Mutating a nanobody against a DUF721 domain

The target was a DUF721 domain-containing protein from Gammaproteobacteria.

Target sequence: MAKKRPQTVNTILTDPNGDVQFLMHRLSTINALKEQLPKLLSANITKHCRVINLRSSTLVIAVNSSVWANKLRFMLPDLLSDFRTAGYSGLSKIEVVVQPE

Starting nanobody, numbered sequentially rather than by an antibody scheme: DVQLVESGGGLVQPGGSLRLSCAASESILSISDMAWYRQGPGEQRELVAVIKTDGTLFYADSVKGRFTISRDNAKNMVYLLMSNLRPEDTAVYYCNRLREGPWGQGTQVTVSS

Predicted complex (target, then binder):
Amino acid sequence: MAKKRPQTVNTILTDPNGDVQFLMHRLSTINALKEQLPKLLSANITKHCRVINLRSSTLVIAVNSSVWANKLRFMLPDLLSDFRTAGYSGLSKIEVVVQPE
Amino acid sequence: DVQLVESGGGLVQPGGSLRLSCAASESILSISDMAWYRQGPGEQRELVAVIKTDGTLFYADSVKGRFTISRDNAKNMVYLLMSNLRPEDTAVYYCNRLREGPWGQGTQVTVSS
């Protein structure tokens, strides 16, 4: 009985399940959201927040202090609506975390 | 104390164009991000376009390539040039500083054959 060589190397290099393509699409979406956020907020707020992650359908925004977190959380329903109107209709939630730079 | 008055709406056929105007009562446009919003019958208000003080632009996906926001700071005017209008663009259009209220009366745009 002839041994088959494992196709592990070829599988990794050819992206057979589209895992690399899916990851690149997610990174492209995160970068696009980073570009849109400053357009939708005042400069005062934008200086203190940044997009840090996209988990499934949840956008994660870090802010520099709890004061800015409270201000941003008040705006979240409108901001979510604006992102969805901008073409990110799969976005269902925005989370705010305090994470100083 | 700043009043913003929208005008330029009307009845237009599909594929047509309109230019909406927003007159500010004071010289605020050089220091304010300005936006157009719209609200269709029975719908929630949606953001249509933003022009930031540094000239950066935002458009809702449904209007990209068809609508152009602009401003003339010397005249205290913000404009929305709407082209290739569709029935779904029918709404009352409001001008305001980004994320500010209260709302004015708006200007009605109706796209119908």

All structures and binding effects described here were inferred by computation rather than observed.

The first variant carried V50E and F58Y, both in the nanobody's CDR2. V50 grazed the target's K39, while F58 lay against target residues K39, L40 and A86. Compared with the parent sequence, meaning the best design so far, the pair was predicted to be highly deleterious. No reliable binding pose emerged. Burying a new charge or hydroxyl may have been costly, but the two effects could not be separated.

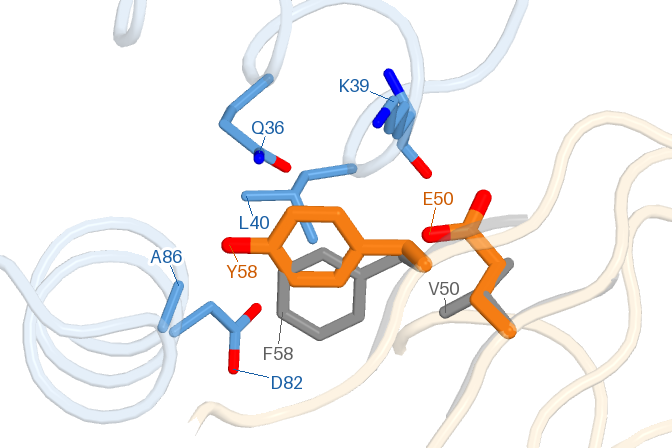
V50E and F58Y overlaid on the parent's pose near target K39, L40 and A86, with old side chains in gray, new ones in orange and target residues in blue. Throughout, dashed lines are the polar contacts of just the one model drawn; the discussion ignores those that don't recur across predictions.

L98Y, in CDR3, replaced a leucine that rested against the target's L40. It was predicted to impair binding, and the nanobody's position became uncertain. Two leucines make a purely hydrophobic contact, which may have been a poor setting for tyrosine's polar hydroxyl.

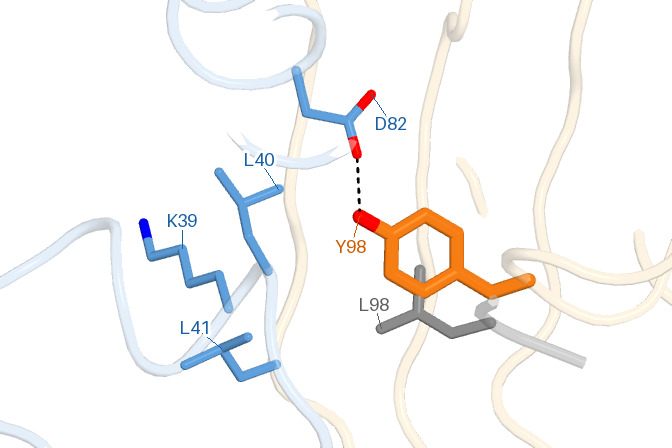
L98Y beside target K39, L40, L41 and D82.

Next came L57F with F58P in CDR2. L57 only brushed the target's K39, whereas F58 covered K39, L40 and A86. This variant was expected to reduce affinity sharply, and it had no dependable pose. Proline removes the aromatic ring and restricts the backbone, making it a plausible cause, though L57F could have contributed.

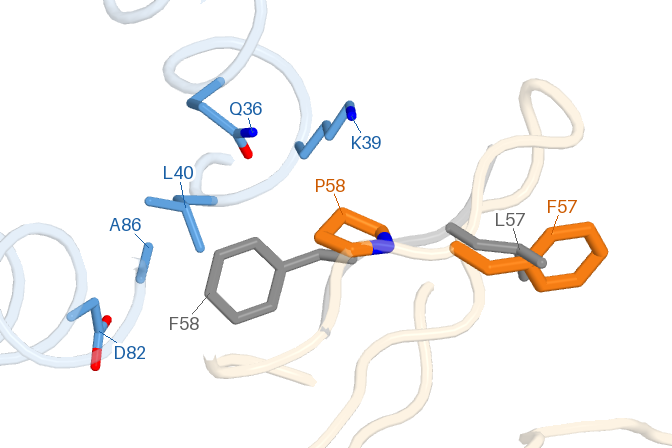
L57F and F58P overlaid on the parent's pose near target K39, L40 and A86.

L98I swapped the leucine touching the target's L40 for its isomer. The mutation was predicted to be very damaging, leaving the complex poorly defined. Isoleucine is about as hydrophobic as leucine but branches closer to the backbone, so shape probably mattered here as well as greasiness.

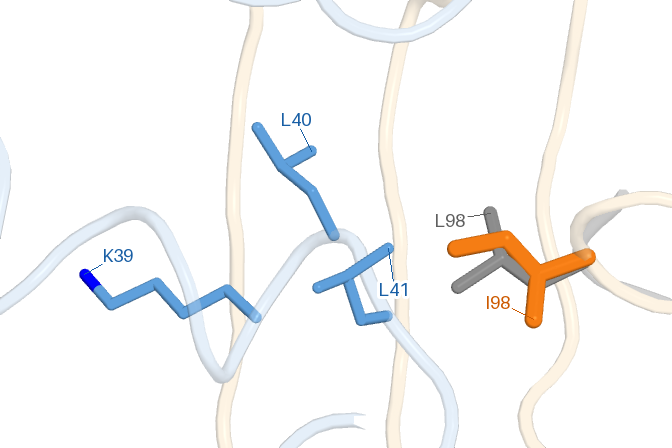
L98I overlaid on the parent's pose beside target K39, L40 and L41.

T53S removed a methyl group from a CDR2 residue that had no consistent contact with the target. Its effect was predicted to be neutral, and the parent sequence was kept. Serine made no lasting contact either, which probably explained the indifference.

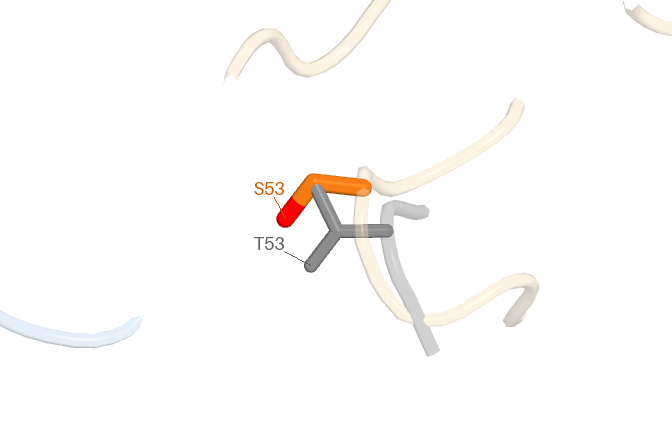
T53S, with no target residue near enough to draw.

Another variant combined V50Y in CDR2 with R99G in CDR3. V50 sat at the fringe of the target's K39. R99 formed a salt bridge with the target's D82, hydrogen bonded to the backbone of L40 and leaned on M75. Together the mutations were predicted to impair binding severely, and no pose could be trusted. Glycine has no side chain to replace arginine's, although crowding from the tyrosine could also have mattered.

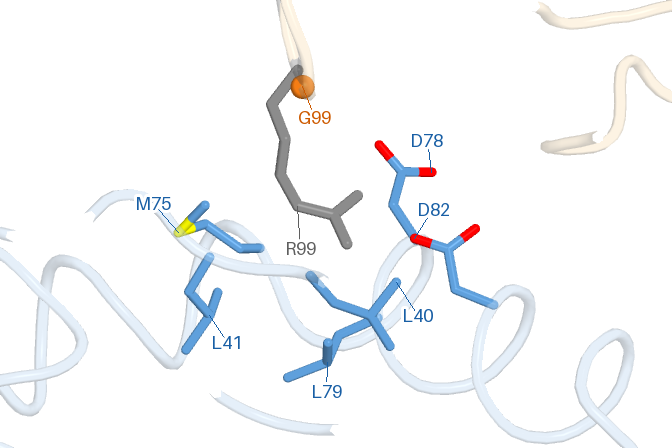
R99G overlaid on the parent's pose near target L40, M75 and D82.

L29F and M34L changed CDR1, where neither original residue engaged the target steadily. The pair was predicted to be tolerated, with no clear gain, and was not carried forward. Both replacements were hydrophobic like the originals and likewise stayed out of the interface.

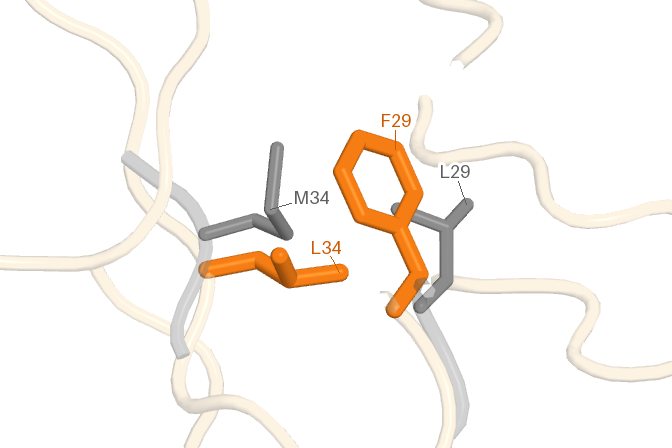
L29F and M34L, with no target residue within drawing range.

R99K put a lysine in place of the arginine that reached the target's L40, M75 and D82. Affinity was expected to fall steeply, and the model gave no convincing placement. Positive charge alone was apparently insufficient. Arginine's flat guanidinium group can donate hydrogen bonds in several directions, and the shorter lysine may have been unable to serve both D82 and the L40 backbone.

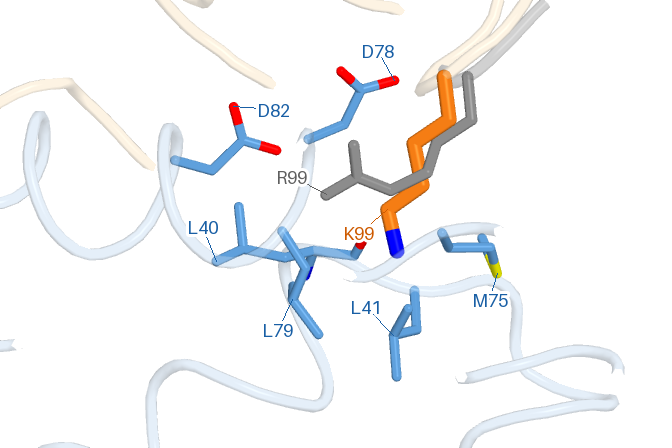
R99K overlaid on the parent's pose near target L40, M75 and D82.

L57P was then paired with R99Q, altering both the faint contact with the target's K39 and the arginine bridging L40 and D82. The combination was predicted to be strongly deleterious, with the binding mode left unresolved. Glutamine can hydrogen bond but cannot form a salt bridge, and proline may separately have distorted CDR2.

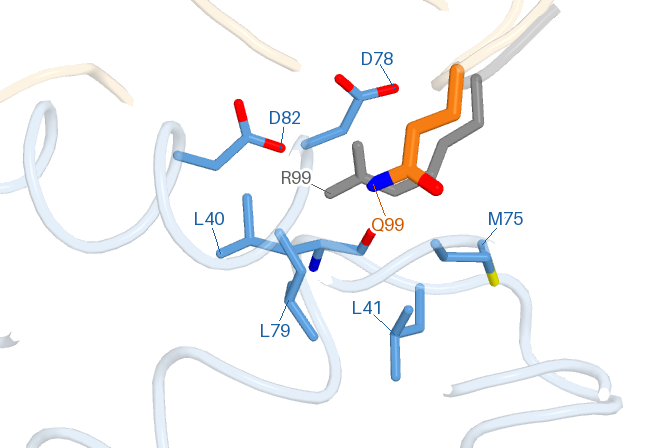
R99Q overlaid on the parent's pose near target L40, M75 and D82.

The next variant contained K52P and L98F. In CDR2, K52 hydrogen bonded to the backbone of the target's P38 and L41 and ran alongside K39, while L98 touched L40. A large reduction in affinity was expected, and the nanobody could not be placed with confidence. Proline cannot supply lysine's hydrogen bonds, but this variant alone could not show which mutation was responsible.

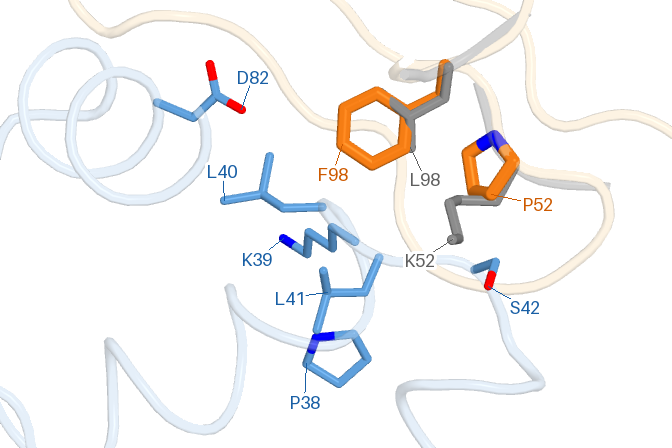
K52P and L98F overlaid on the parent's pose near target P38, K39, L40 and L41.

F58Y returned alongside R99L, changing the ring over the target's K39, L40 and A86 and the arginine paired with D82. This variant was predicted to be severely damaging and lacked a credible pose. Leucine offers nothing to a carboxylate or a backbone carbonyl, which could have been explanation enough. The effect of F58Y by itself remained unknown.

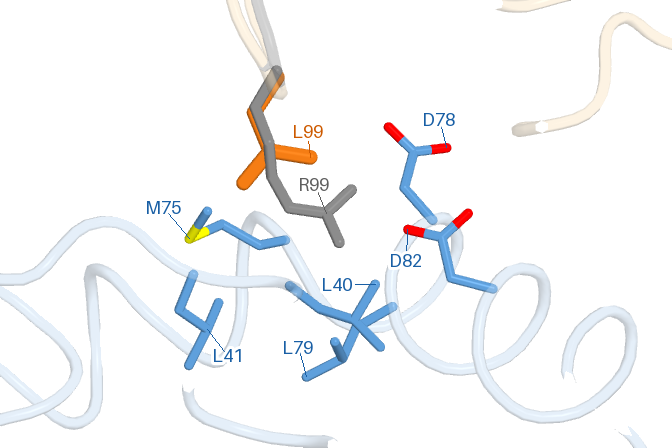
R99L overlaid on the parent's pose near target L40, M75 and D82.

R99M placed a long, uncharged side chain where arginine had met the target's L40, M75 and D82. It was predicted to impair binding greatly, again without a well-defined complex. Methionine resembles arginine's hydrophobic stem, so the result suggested that the polar tip was the part the target needed.

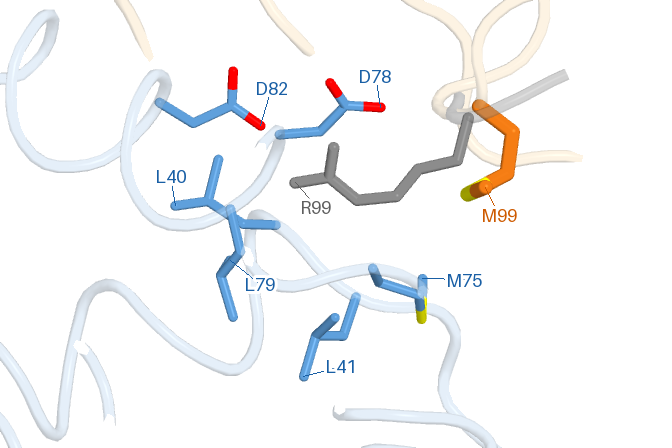
R99M overlaid on the parent's pose near target L40, M75 and D82.

T56I and F58W were introduced together in CDR2. T56 touched the target's K39, and F58 sat against K39, L40 and A86. The pair was predicted to be beneficial, and this variant became the parent sequence. I56 kept the contact with K39, while W58 preserved phenylalanine's contacts and added a hydrogen bond to the target's Q36. Tryptophan offers a broad ring with an NH donor, and isoleucine may have suited the hydrocarbon portion of K39. Neither mutation was tried alone, so the gain belonged to the pair.

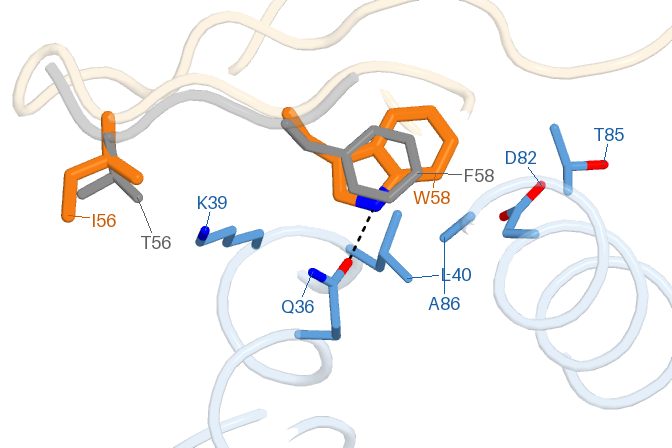
T56I and F58W beside target Q36, K39, L40 and A86.

On this new parent, K52V replaced the lysine that lay along the target's K39 and bonded to the backbone of P38 and L41. The mutation was predicted to be highly deleterious, and the pose became unreliable. Backbone carbonyls near the end of a helix make good partners for an ammonium group, and a short, nonpolar valine presumably left them unsatisfied.

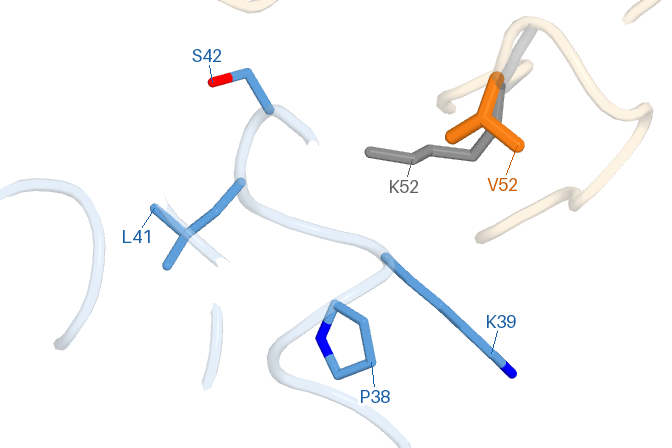
K52V overlaid on the parent's pose near target P38, K39 and L41.

R99Y exchanged the arginine that, in this parent, still held the target's D82 and L40 backbone. It was expected to reduce affinity substantially. The modelled tyrosine nevertheless hydrogen bonded to both partners and nestled against the target's M75 and D78. The salt bridge, however, was gone. Taken with the lysine result, this suggested that the site needed both arginine's charge and its geometry.

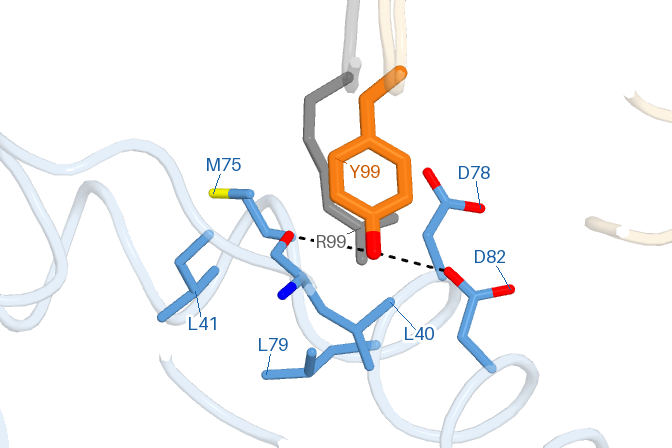
R99Y among target L40, M75, D78 and D82.

K52P appeared again, now with L57Y. K52 had anchored the backbone of the target's P38 and L41, and L57 had skimmed K39. The prediction was that the pair would badly impair binding, and no trustworthy pose was found. Losing the lysine's hydrogen bonds was a likely cause, as with K52V, though the tyrosine's share was unknown.

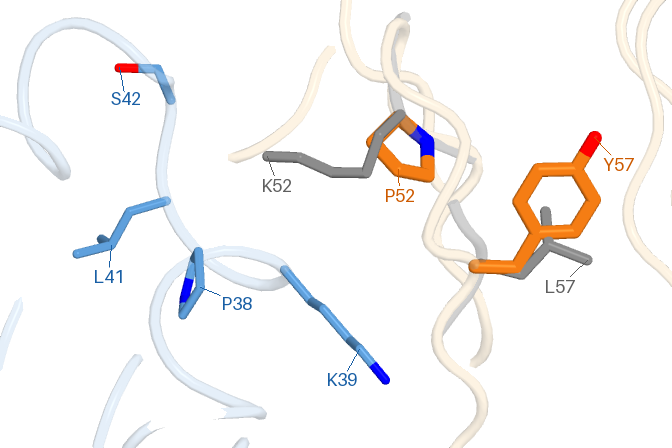
K52P and L57Y overlaid on the parent's pose near target P38, K39 and L41.

V50T and L57F altered two CDR2 residues that made only glancing contact with the target's K39. This variant was predicted to be very damaging, and its placement was uncertain. Such marginal contacts did not explain so large an effect. One possibility was that these residues helped hold CDR2 in shape.

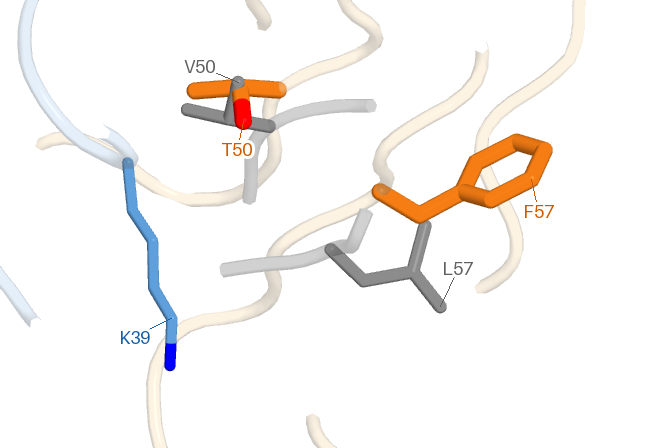
V50T and L57F near target K39.

K52G removed the side chain that reached the target's P38, K39 and L41. Affinity was expected to drop markedly, with no dependable pose remaining. Since glycine adds no bulk, this pointed to the loss of lysine's interactions, rather than crowding, as the problem shared by the mutations at this position.

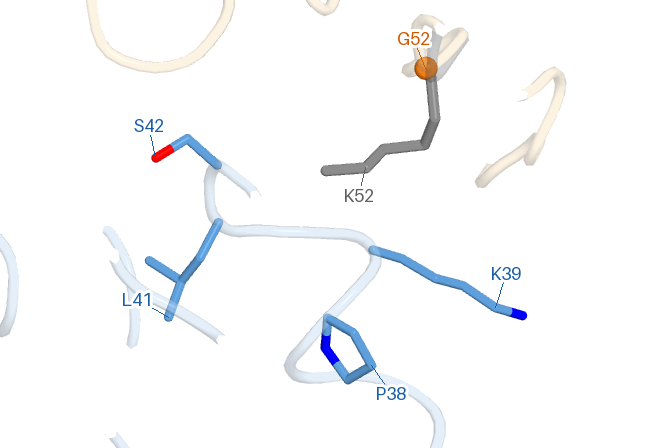
K52G overlaid on the parent's pose near target P38, K39 and L41.

L98F was tried by itself, replacing the CDR3 leucine against the target's L40. It was predicted to improve binding and was carried forward. F98 kept the L40 contact. Elsewhere, the nanobody's W58 gained a contact with the target's T85, and K52 lost its hydrogen bond to the P38 backbone, suggesting a small shift in the pose. A nonpolar ring may have covered L40 well without tyrosine's hydroxyl or isoleucine's early branch, although those were tried on the earlier parent. The result also made K52P the likelier culprit in their earlier pairing.

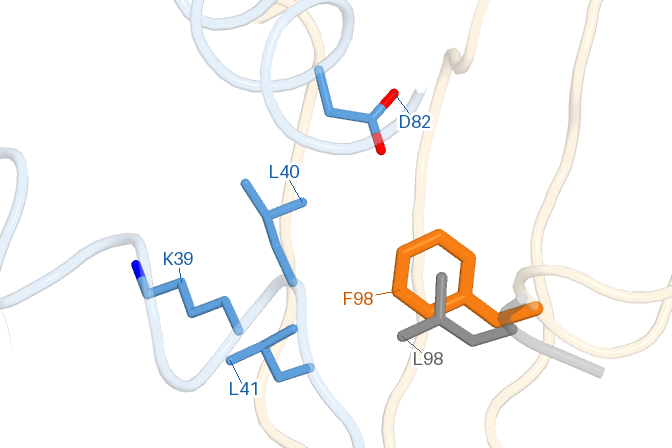
L98F beside target K39, L40, L41 and D82.

The best design overall therefore carried T56I, F58W and L98F. It was predicted to bind far better than the starting nanobody, and its interface was modelled with confidence.

Final sequence: DVQLVESGGGLVQPGGSLRLSCAASESILSISDMAWYRQGPGEQRELVAVIKTDGILWYADSVKGRFTISRDNAKNMVYLLMSNLRPEDTAVYYCNRFREGPWGQGTQVTVSS

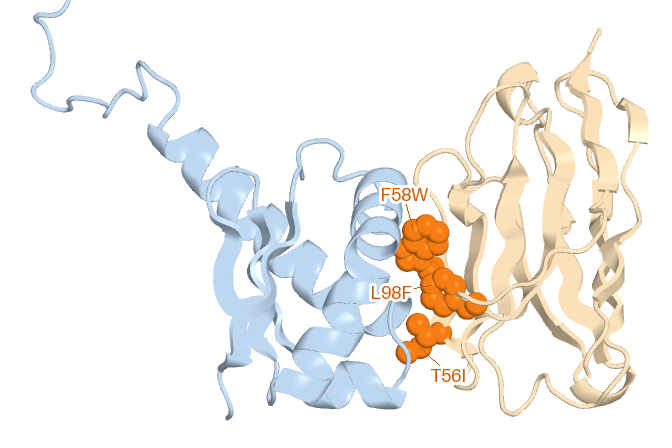
The whole final complex, with the target in pale blue, the nanobody in pale orange and the side chains that differ from the start as orange spheres.

For this target, the predictions favored polar anchors flanking hydrophobic contacts with its K39 and L40. One anchor was arginine at nanobody position 99, which formed a salt bridge with the target's D82, bonded to the L40 backbone and touched M75. The other was lysine at position 52, which lay along the target's K39 and bonded to the L41 backbone. Phenylalanine was preferred at position 98, against the target's L40. Isoleucine at 56 and tryptophan at 58 were favored as a pair, both contacting the target's K39, with the tryptophan also reaching L40, T85 and A86 and hydrogen bonding to Q36.

Two framework residues, never mutated, completed the modelled interface. The nanobody's L47 rested on the target's D82, and its D61 made a backbone-to-backbone hydrogen bond with T85 while touching A86 and G87.

The predictions argued against replacing the nanobody's K52 or R99, even with lysine at 99, and against tyrosine or isoleucine at 98. Every variant that changed V50 or L57 or introduced a CDR2 proline also fared poorly, though each carried a second mutation. The changes tried away from the interface, at positions 29, 34 and 53, were predicted to be tolerated but offered no advantage.